Client: A tyrosine sits among leucines and isoleucines in a helical stretch of my target, a DUF896 domain-containing protein from Veillonella.

The target sequence is: MSNINDTLKRINDLAAKKKSGQQLTPEELAEKKELYEIYLSFIRGQITDTLDRVEFVDPETGERTAPKQALENLAKKADQDIKEHKDIH

My starting minibinder, 92 residues long, is: SKLKALKKIRKKLKKIKKKARKVAKLIRKLGKQGMPGPGRAELFKAIDAVLADLRKLLEDHPNDPDELNEIMNGEQQIIQFIIDTIIAAKAQ

Modelled complex:
């Protein structure tokens, strides 16, 4: 969490430097791209965490299970029954 | 002018929000199905398409702190809308 606040602050600082008429160095341009990736990965992680925590009703059993728990159960069953790797998100 | 630049950013965010509304429809559909594994994978493909548009907007418009704040605030609203839709879909 502190890293994301530092990331946003650094992005703003680089924007302010460019607005003042200064050129960003090649190193700063690469840093800006990396900072955007960190920010968007953090945002994607918030979506993933939400999906992992939200309970959905299993239409076949009617049981309420968390999506992460339901996916984990499916992966265990698929590994045991079929011996196939299955990427469940 | 700064006002024109902010309006252009808002138009781009509005287009991305329309794509996010299509993601929201998919979330509601899959939520009714219990968010099955293949559906979850399809959902993440759709979410990643939205995230790609958001990344491009950041990469294209980093010239002014006010413009950057406009982009990031709009993007956070779009992401919160997706998150809120997921939470609401559990009630289905």
């Amino acid at each position: 969490m502190s890293n994301i606040n530092d990331t946003l602050k650094r992005i703003n600082d680089l924007a302010a430097k460019k607005k003042s008429g200064q050129q960003l160095t090649p190193e700063e341009l690469a840093e800006k791209k990396e900072l955007y990736e960190i920010y968007l990965s953090f945002i994607r992680g918030q979506i993933t965490d939400t999906l992992d925590r939200v309970e959905f009703v299993d239409p076949e059993t009617g049981e309420r299970t968390a999506p992460k728990q339901a996916l984990e159960n499916l992966a265990k069953k698929a590994d045991q029954d079929i011996k196939e790797h299955k990427d469940i998100h | 002018s700064k006002l024109k630049a902010l309006k252009k950013i808002r138009k781009k965010l509005k287009k991305i929000k329309k794509k996010a509304r299509k993601v929201a429809k998919l979330i509601r559909k899959l939520g009714k199905q219990g968010m099955p594994g293949p559906g979850r994978a399809e959902l993440f493909k759709a979410i990643d398409a939205v995230l790609a548009d958001l990344r491009k907007l950041l990469e294209d418009h980093p010239n002014d702190p006010d413009e950057l704040n406009e982009i990031m605030n709009g993007e956070q609203q779009i992401i919160q809308f997706i998150i809120d839709t997921i939470i609401a879909a559990k009630a289905q």

Consultant: That is target Tyr39. Every structure and outcome here is computed, with no experimental measurement behind it. Each mutant carries replacements in the binder and is compared with the baseline, the best design so far.

Client: Is Pro65→Ser, in helix 3, an upgrade?

Consultant: The starting design has no reliable pose, so Pro65 has no assignable partners. No, the prediction is more of a sidegrade. Ser65 only grazes target Ala15 and Lys19, probably too lightly to matter.

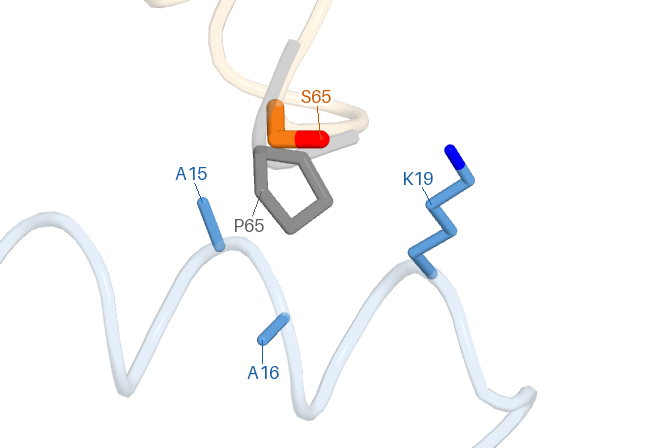
Pro65→Ser with target Ala15, Ala16 and Lys19; the old side chain is gray, the new one orange and the target's residues blue. Here and below, any dashes link polar atoms that lie close in one sampled model; a bond that most other predictions lack is treated as absent in the text.

Client: What is the impact of Phe44→Arg, in helix 2?

Consultant: Phe44's partners are likewise uncertain. Predicted binding strength is unaffected. With arginine, the binder still cannot be placed convincingly.

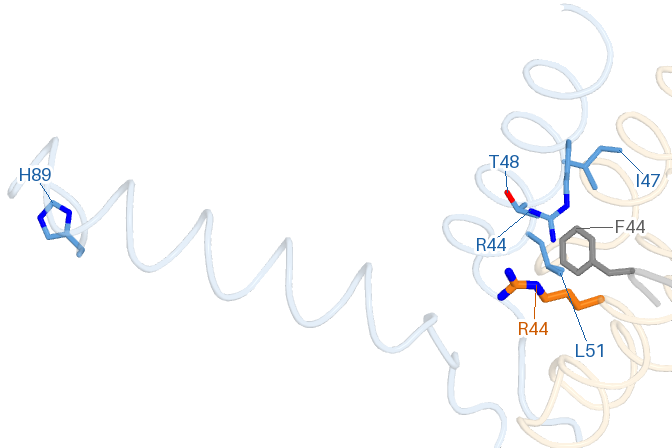
Phe44→Arg with target Arg44, Ile47, Thr48 and Leu51.

Client: How would Ile79→Lys change the interaction?

Consultant: Ile79, in helix 3, has no dependable contacts either. The replacement is predicted to strengthen binding greatly, and this becomes the baseline. Lys79 lies against target Ile43, Gln46 and Ile47 and hydrogen-bonds to Gln46. Its carbon stem likely suits the isoleucines, while its amine offers a bond that isoleucine's side chain cannot make.

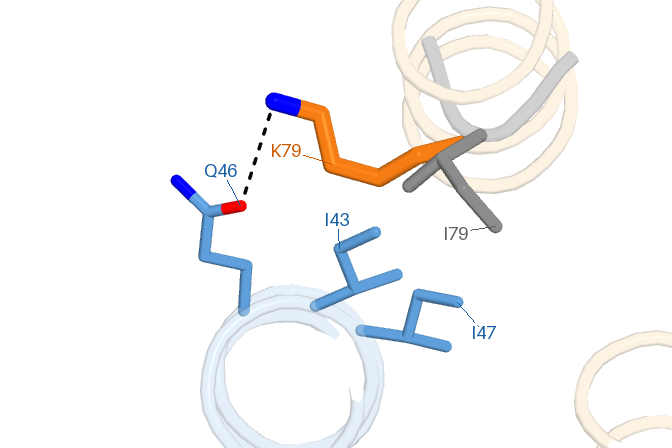
Ile79→Lys with target Ile43, Gln46 and Ile47.

Client: Is Lys2→Arg an upgrade?

Consultant: Lys2, in helix 1, sits near another positive charge, target Lys19. No, expect a sidegrade. Arginine keeps the same charge there, so any repulsion presumably remains.

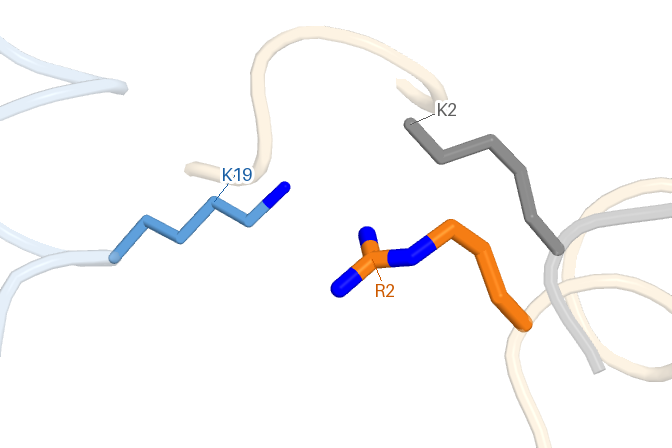
Lys2→Arg with target Lys19.

Client: Identify the impact of Leu58→Ile + Leu68→Met.

Consultant: Leu58, in helix 2, rests on target Tyr36 and Tyr39, and Leu68, in helix 3, on target Ile11 and Asn12. Predicted binding strength decreases. Ile58 trades Tyr39 for target Leu40, Met68 moves to Tyr36, and binder Asp64 loses its salt bridge to target Lys19. Leucine's shape may fit better, though either replacement could be responsible.

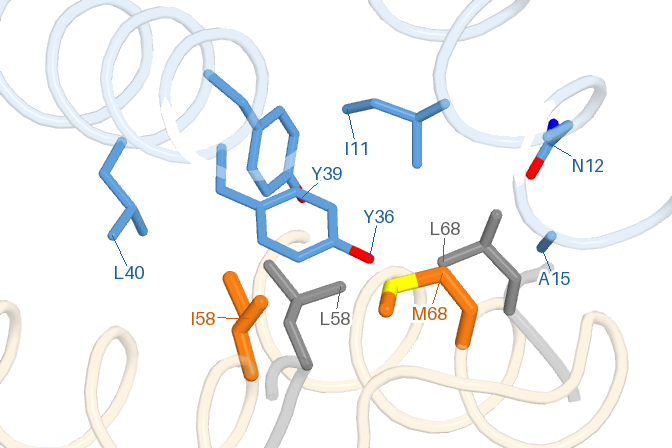
Leu58→Ile + Leu68→Met with target Ile11, Asn12, Tyr36, Tyr39 and Leu40.

Client: How would Pro65→Glu change the interaction?

Consultant: In this baseline, Pro65 touches target Ala16 and Lys19. The modelled interaction likely wouldn't change. Glu65 meets target Asn12 and Ala16. Binder Asn63 gains a hydrogen bond to target Lys18 while binder Asp64 loses its salt bridge, so the effects may cancel.

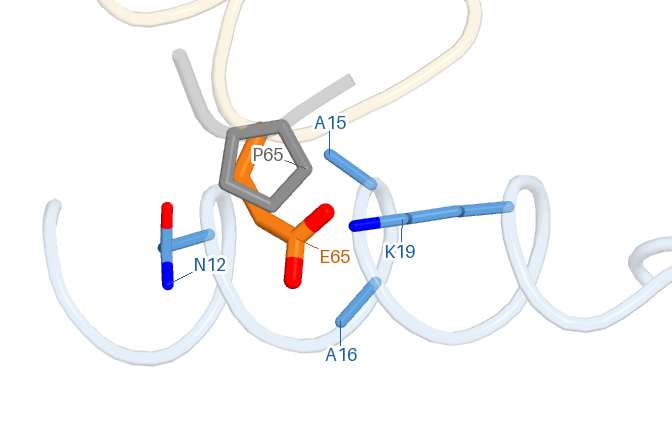
Pro65→Glu with target Asn12, Ala15, Ala16 and Lys19.

Client: Is Met35→Leu + Asn63→Asp an upgrade?

Consultant: Both sit in loops, Met35 against target Leu51 and Phe56, Asn63 just brushing target Ala15. No, it is a predicted sidegrade. Leu35 holds no lasting contact, while Asp63 meets target Ala15 and Lys18 and forms a salt bridge with target Lys32. One loop's gain may offset the other's loss.

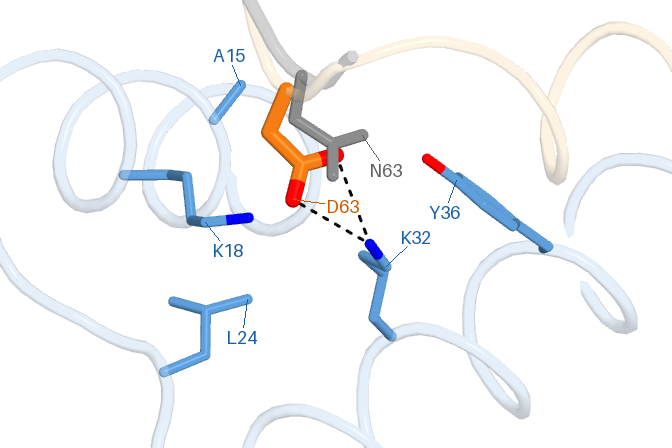
Asn63→Asp with target Ala15, Lys18 and Lys32.

Client: What does Glu75→Lys do to binding strength?

Consultant: Glu75, in helix 3, hydrogen-bonds to target Tyr39. Computed binding strength decreases sharply, and no trustworthy pose remains. Lysine cannot accept a hydrogen bond from the tyrosine hydroxyl, and a long, positive side chain may be unwelcome one turn from binder Lys79.

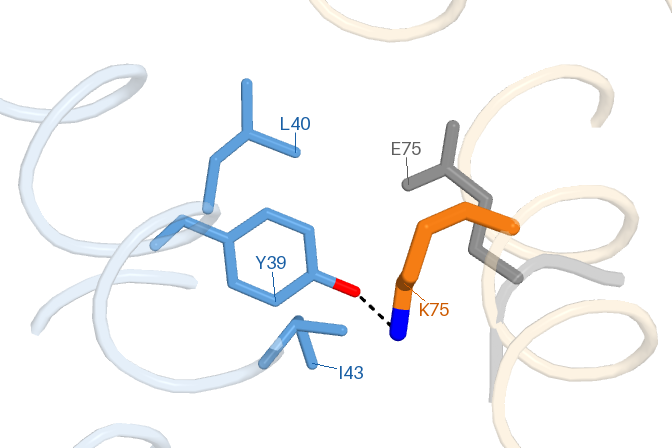
Glu75→Lys with target Tyr39, Leu40 and Ile43.

Client: How would Lys79→Ser + Ile86→Met change the interaction?

Consultant: Lys79 spans target Ile43, Gln46 and Ile47, while Ile86, further along helix 3, covers target Thr50, Leu51 and Val54. The pair is expected to weaken it. Ser79 scarcely reaches its neighbours and loses the hydrogen bond, and Met86 exchanges Val54 for Ile47. Serine looks too short, although its effect is not isolated.

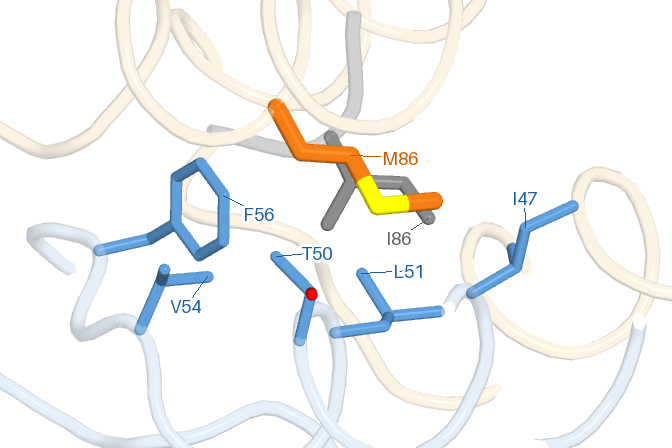
Ile86→Met with target Ile47, Thr50, Leu51 and Val54.

Client: Is Arg55→Gln an upgrade?

Consultant: Arg55, in helix 2, forms a salt bridge with target Glu37 and leans on target Leu40. No, it is modelled as a sidegrade. Gln55 keeps only Leu40, which binder Leu51 and Leu54 now also touch, and binder Glu75 loses its bond to target Tyr39. The added packing may compensate for the lost polar contacts.

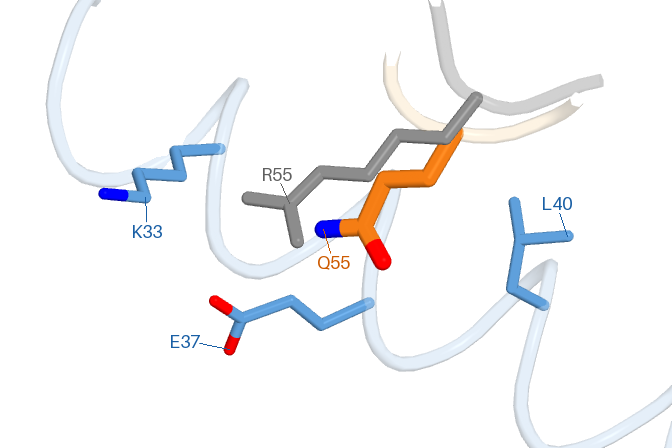
Arg55→Gln with target Lys33, Glu37 and Leu40.

Client: Identify the impact of Lys90→Leu.

Consultant: Lys90, near the end of helix 3, lies on target Val54. Predicted binding strength falls steeply, and the binder's placement becomes uncertain. A bulky, branched side chain may fit poorly here, but there are no contacts to confirm that.

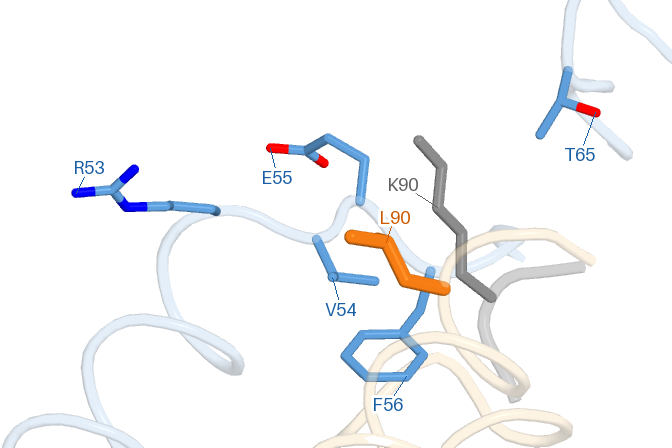
Lys90→Leu, laid onto the earlier design's pose, with target Arg53, Val54, Glu55 and Phe56.

Client: How would Met72→Val + Lys90→Met change the interaction?

Consultant: Met72, in helix 3, reaches target Leu8, Ile11 and Tyr39, and Lys90 touches target Val54. The prediction is that they would weaken it. Val72 retains only Leu8, while Met90 stays on Val54. Lost reach at 72 is a plausible cause, but Met90 may contribute.

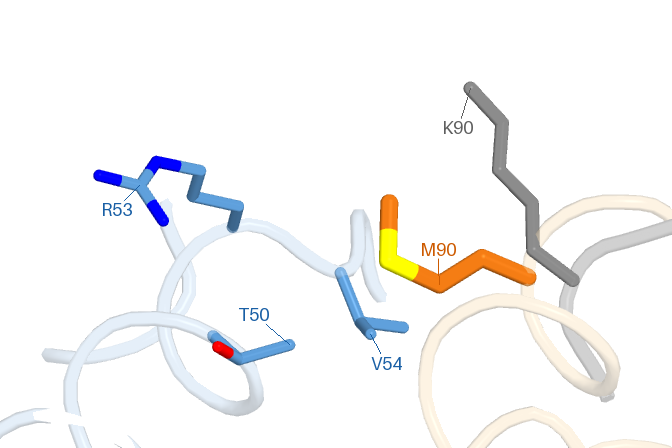
Lys90→Met, the old binder laid onto the new pose, with target Thr50, Arg53 and Val54.

Client: Is Glu75→Thr + Lys90→Ala an upgrade?

Consultant: Glu75 bonds to target Tyr39, and Lys90 rests on target Val54. Yes, a predicted upgrade, and both replacements enter the baseline. Thr75 sits against Tyr39 while binder Gln76 takes over the hydrogen bond. Ala90 nestles against target Val54 and Phe56, with a backbone hydrogen bond to target Arg64. Smaller side chains may let helix 3 settle better, though neither can be credited alone.

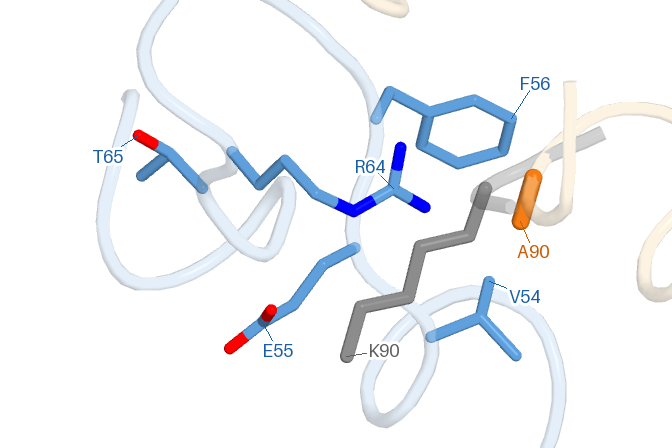
Lys90→Ala with target Val54, Phe56 and Arg64.

Client: What is the impact of Leu51→Phe + Ala89→Leu?

Consultant: Binder Leu51, in helix 2, contacts target Arg44, and Ala89, in helix 3, skims target Phe56. Modelled binding strength is unaffected. Phe51 spreads over target Leu40, Ile43, Arg44 and Ile47, while Leu89 remains marginal. Binder Met35, Ile47 and Asp48 each lose packing, so the ring may simply redistribute contact.

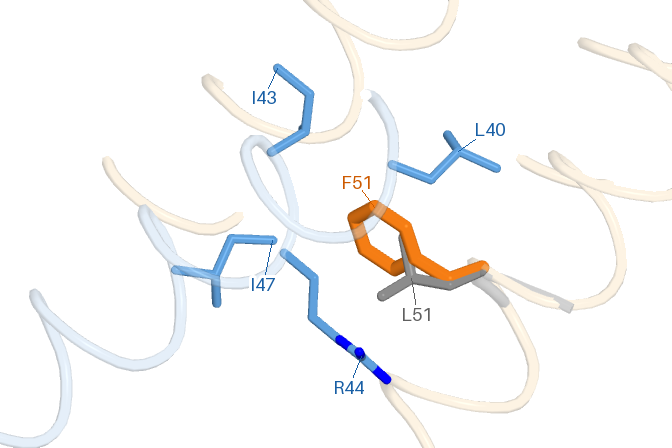
Leu51→Phe with target Leu40, Ile43, Arg44 and Ile47.

Client: How would Leu51→Gly + Ile86→His change the interaction?

Consultant: Binder Leu51 touches target Arg44, and Ile86 lies on target Thr50 and Leu51. The pair is predicted to weaken it severely. Gly51 makes no stable contact. His86 adds target Val54 and Phe56 and hydrogen-bonds to the backbone of target Leu51, but the pose shifts and binder Met35 and Asp48 lose packing. Glycine may loosen helix 2, or histidine may be too polar and bulky for this patch.

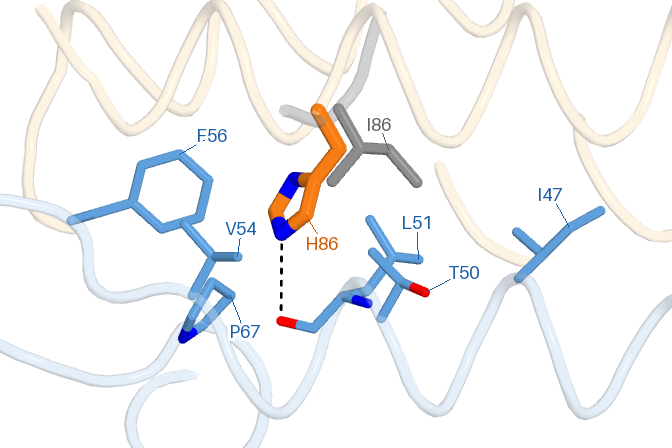
Ile86→His with target Thr50, Leu51, Val54 and Phe56.

Client: Is Met35→Val + Phe44→Tyr an upgrade?

Consultant: Met35 touches target Leu51, Phe56 and Pro67, and Phe44 covers target Thr48 and Leu51. No, a computed sidegrade. Tyr44 keeps the ring's contacts, while Val35 has no consistent partner. The loop's packing appears dispensable, at least in this combination.

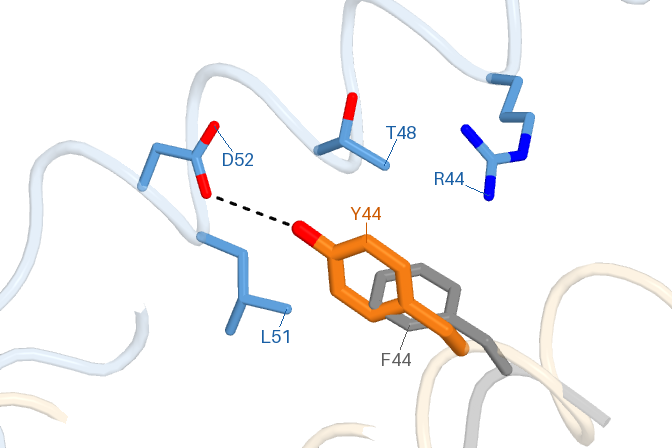
Phe44→Tyr with target Arg44, Thr48, Leu51 and Asp52.

Client: Identify the impact of Pro62→Ala.

Consultant: Pro62, in the loop between helices 2 and 3, has no persistent target contact. Predicted binding strength increases, making this the baseline. Ala62 only grazes target Tyr36, but binder Glu59 now rests on that ring. Binder Asn63 swaps packing for a hydrogen bond with target Lys18, and binder Pro65 gains target Ala16. Removing proline's backbone constraint probably lets these neighbours adjust.

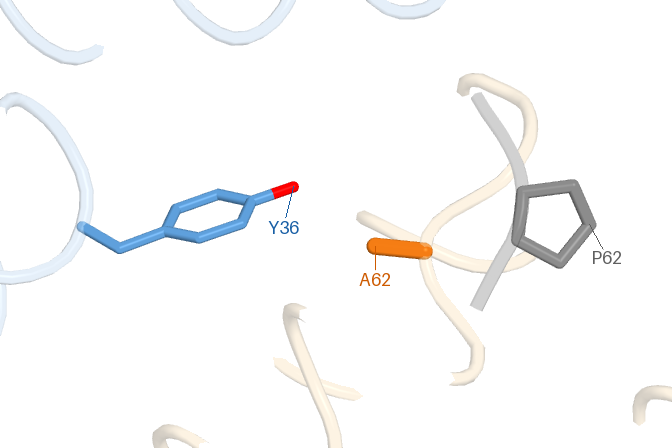
Pro62→Ala, the old binder laid onto the new pose, with target Tyr36.

Client: Which design ranks highest overall?

Consultant: The one carrying Pro62→Ala + Glu75→Thr + Ile79→Lys + Lys90→Ala. Its predicted binding is far better than the starting design's, and its interface is modelled with confidence.

Its sequence is: SKLKALKKIRKKLKKIKKKARKVAKLIRKLGKQGMPGPGRAELFKAIDAVLADLRKLLEDHANDPDELNEIMNGTQQIKQFIIDTIIAAAAQ

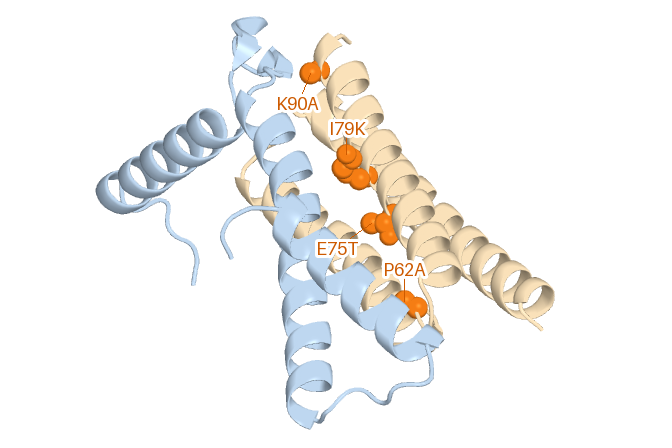
The final complex, with the target pale blue, the binder pale orange and side chains that differ from the start as orange spheres.

Client: So what does this target want from a binder?

Consultant: The predictions favor a helix lying along the target's nonpolar residues, with well-placed polar groups. The clearest preference is at binder position 79, for a long side chain with a hydrogen-bonding tip facing target Gln46. Also on helix 3, they favor threonine at 75 together with alanine at 90, leaving Gln76 to bond with target Tyr39. Binder Leu68, Met72, Ile82, Ile83 and Ile86 supply the hydrophobic surface.

From helix 2, binder Phe44, Leu51 and Leu58 add packing, while Arg40, Asp48 and Arg55 pair with target Asp52, Arg44 and Glu37 respectively, though the last bridge seems optional. In the following loop, alanine is favored over proline at 62.

The predictions argue against isoleucine at 79, lysine at 75 and leucine at 90. More tentatively, since the evidence comes from paired replacements, they discourage shrinking binder positions 51, 72 or 79 and reshaping 58, 68 or 86.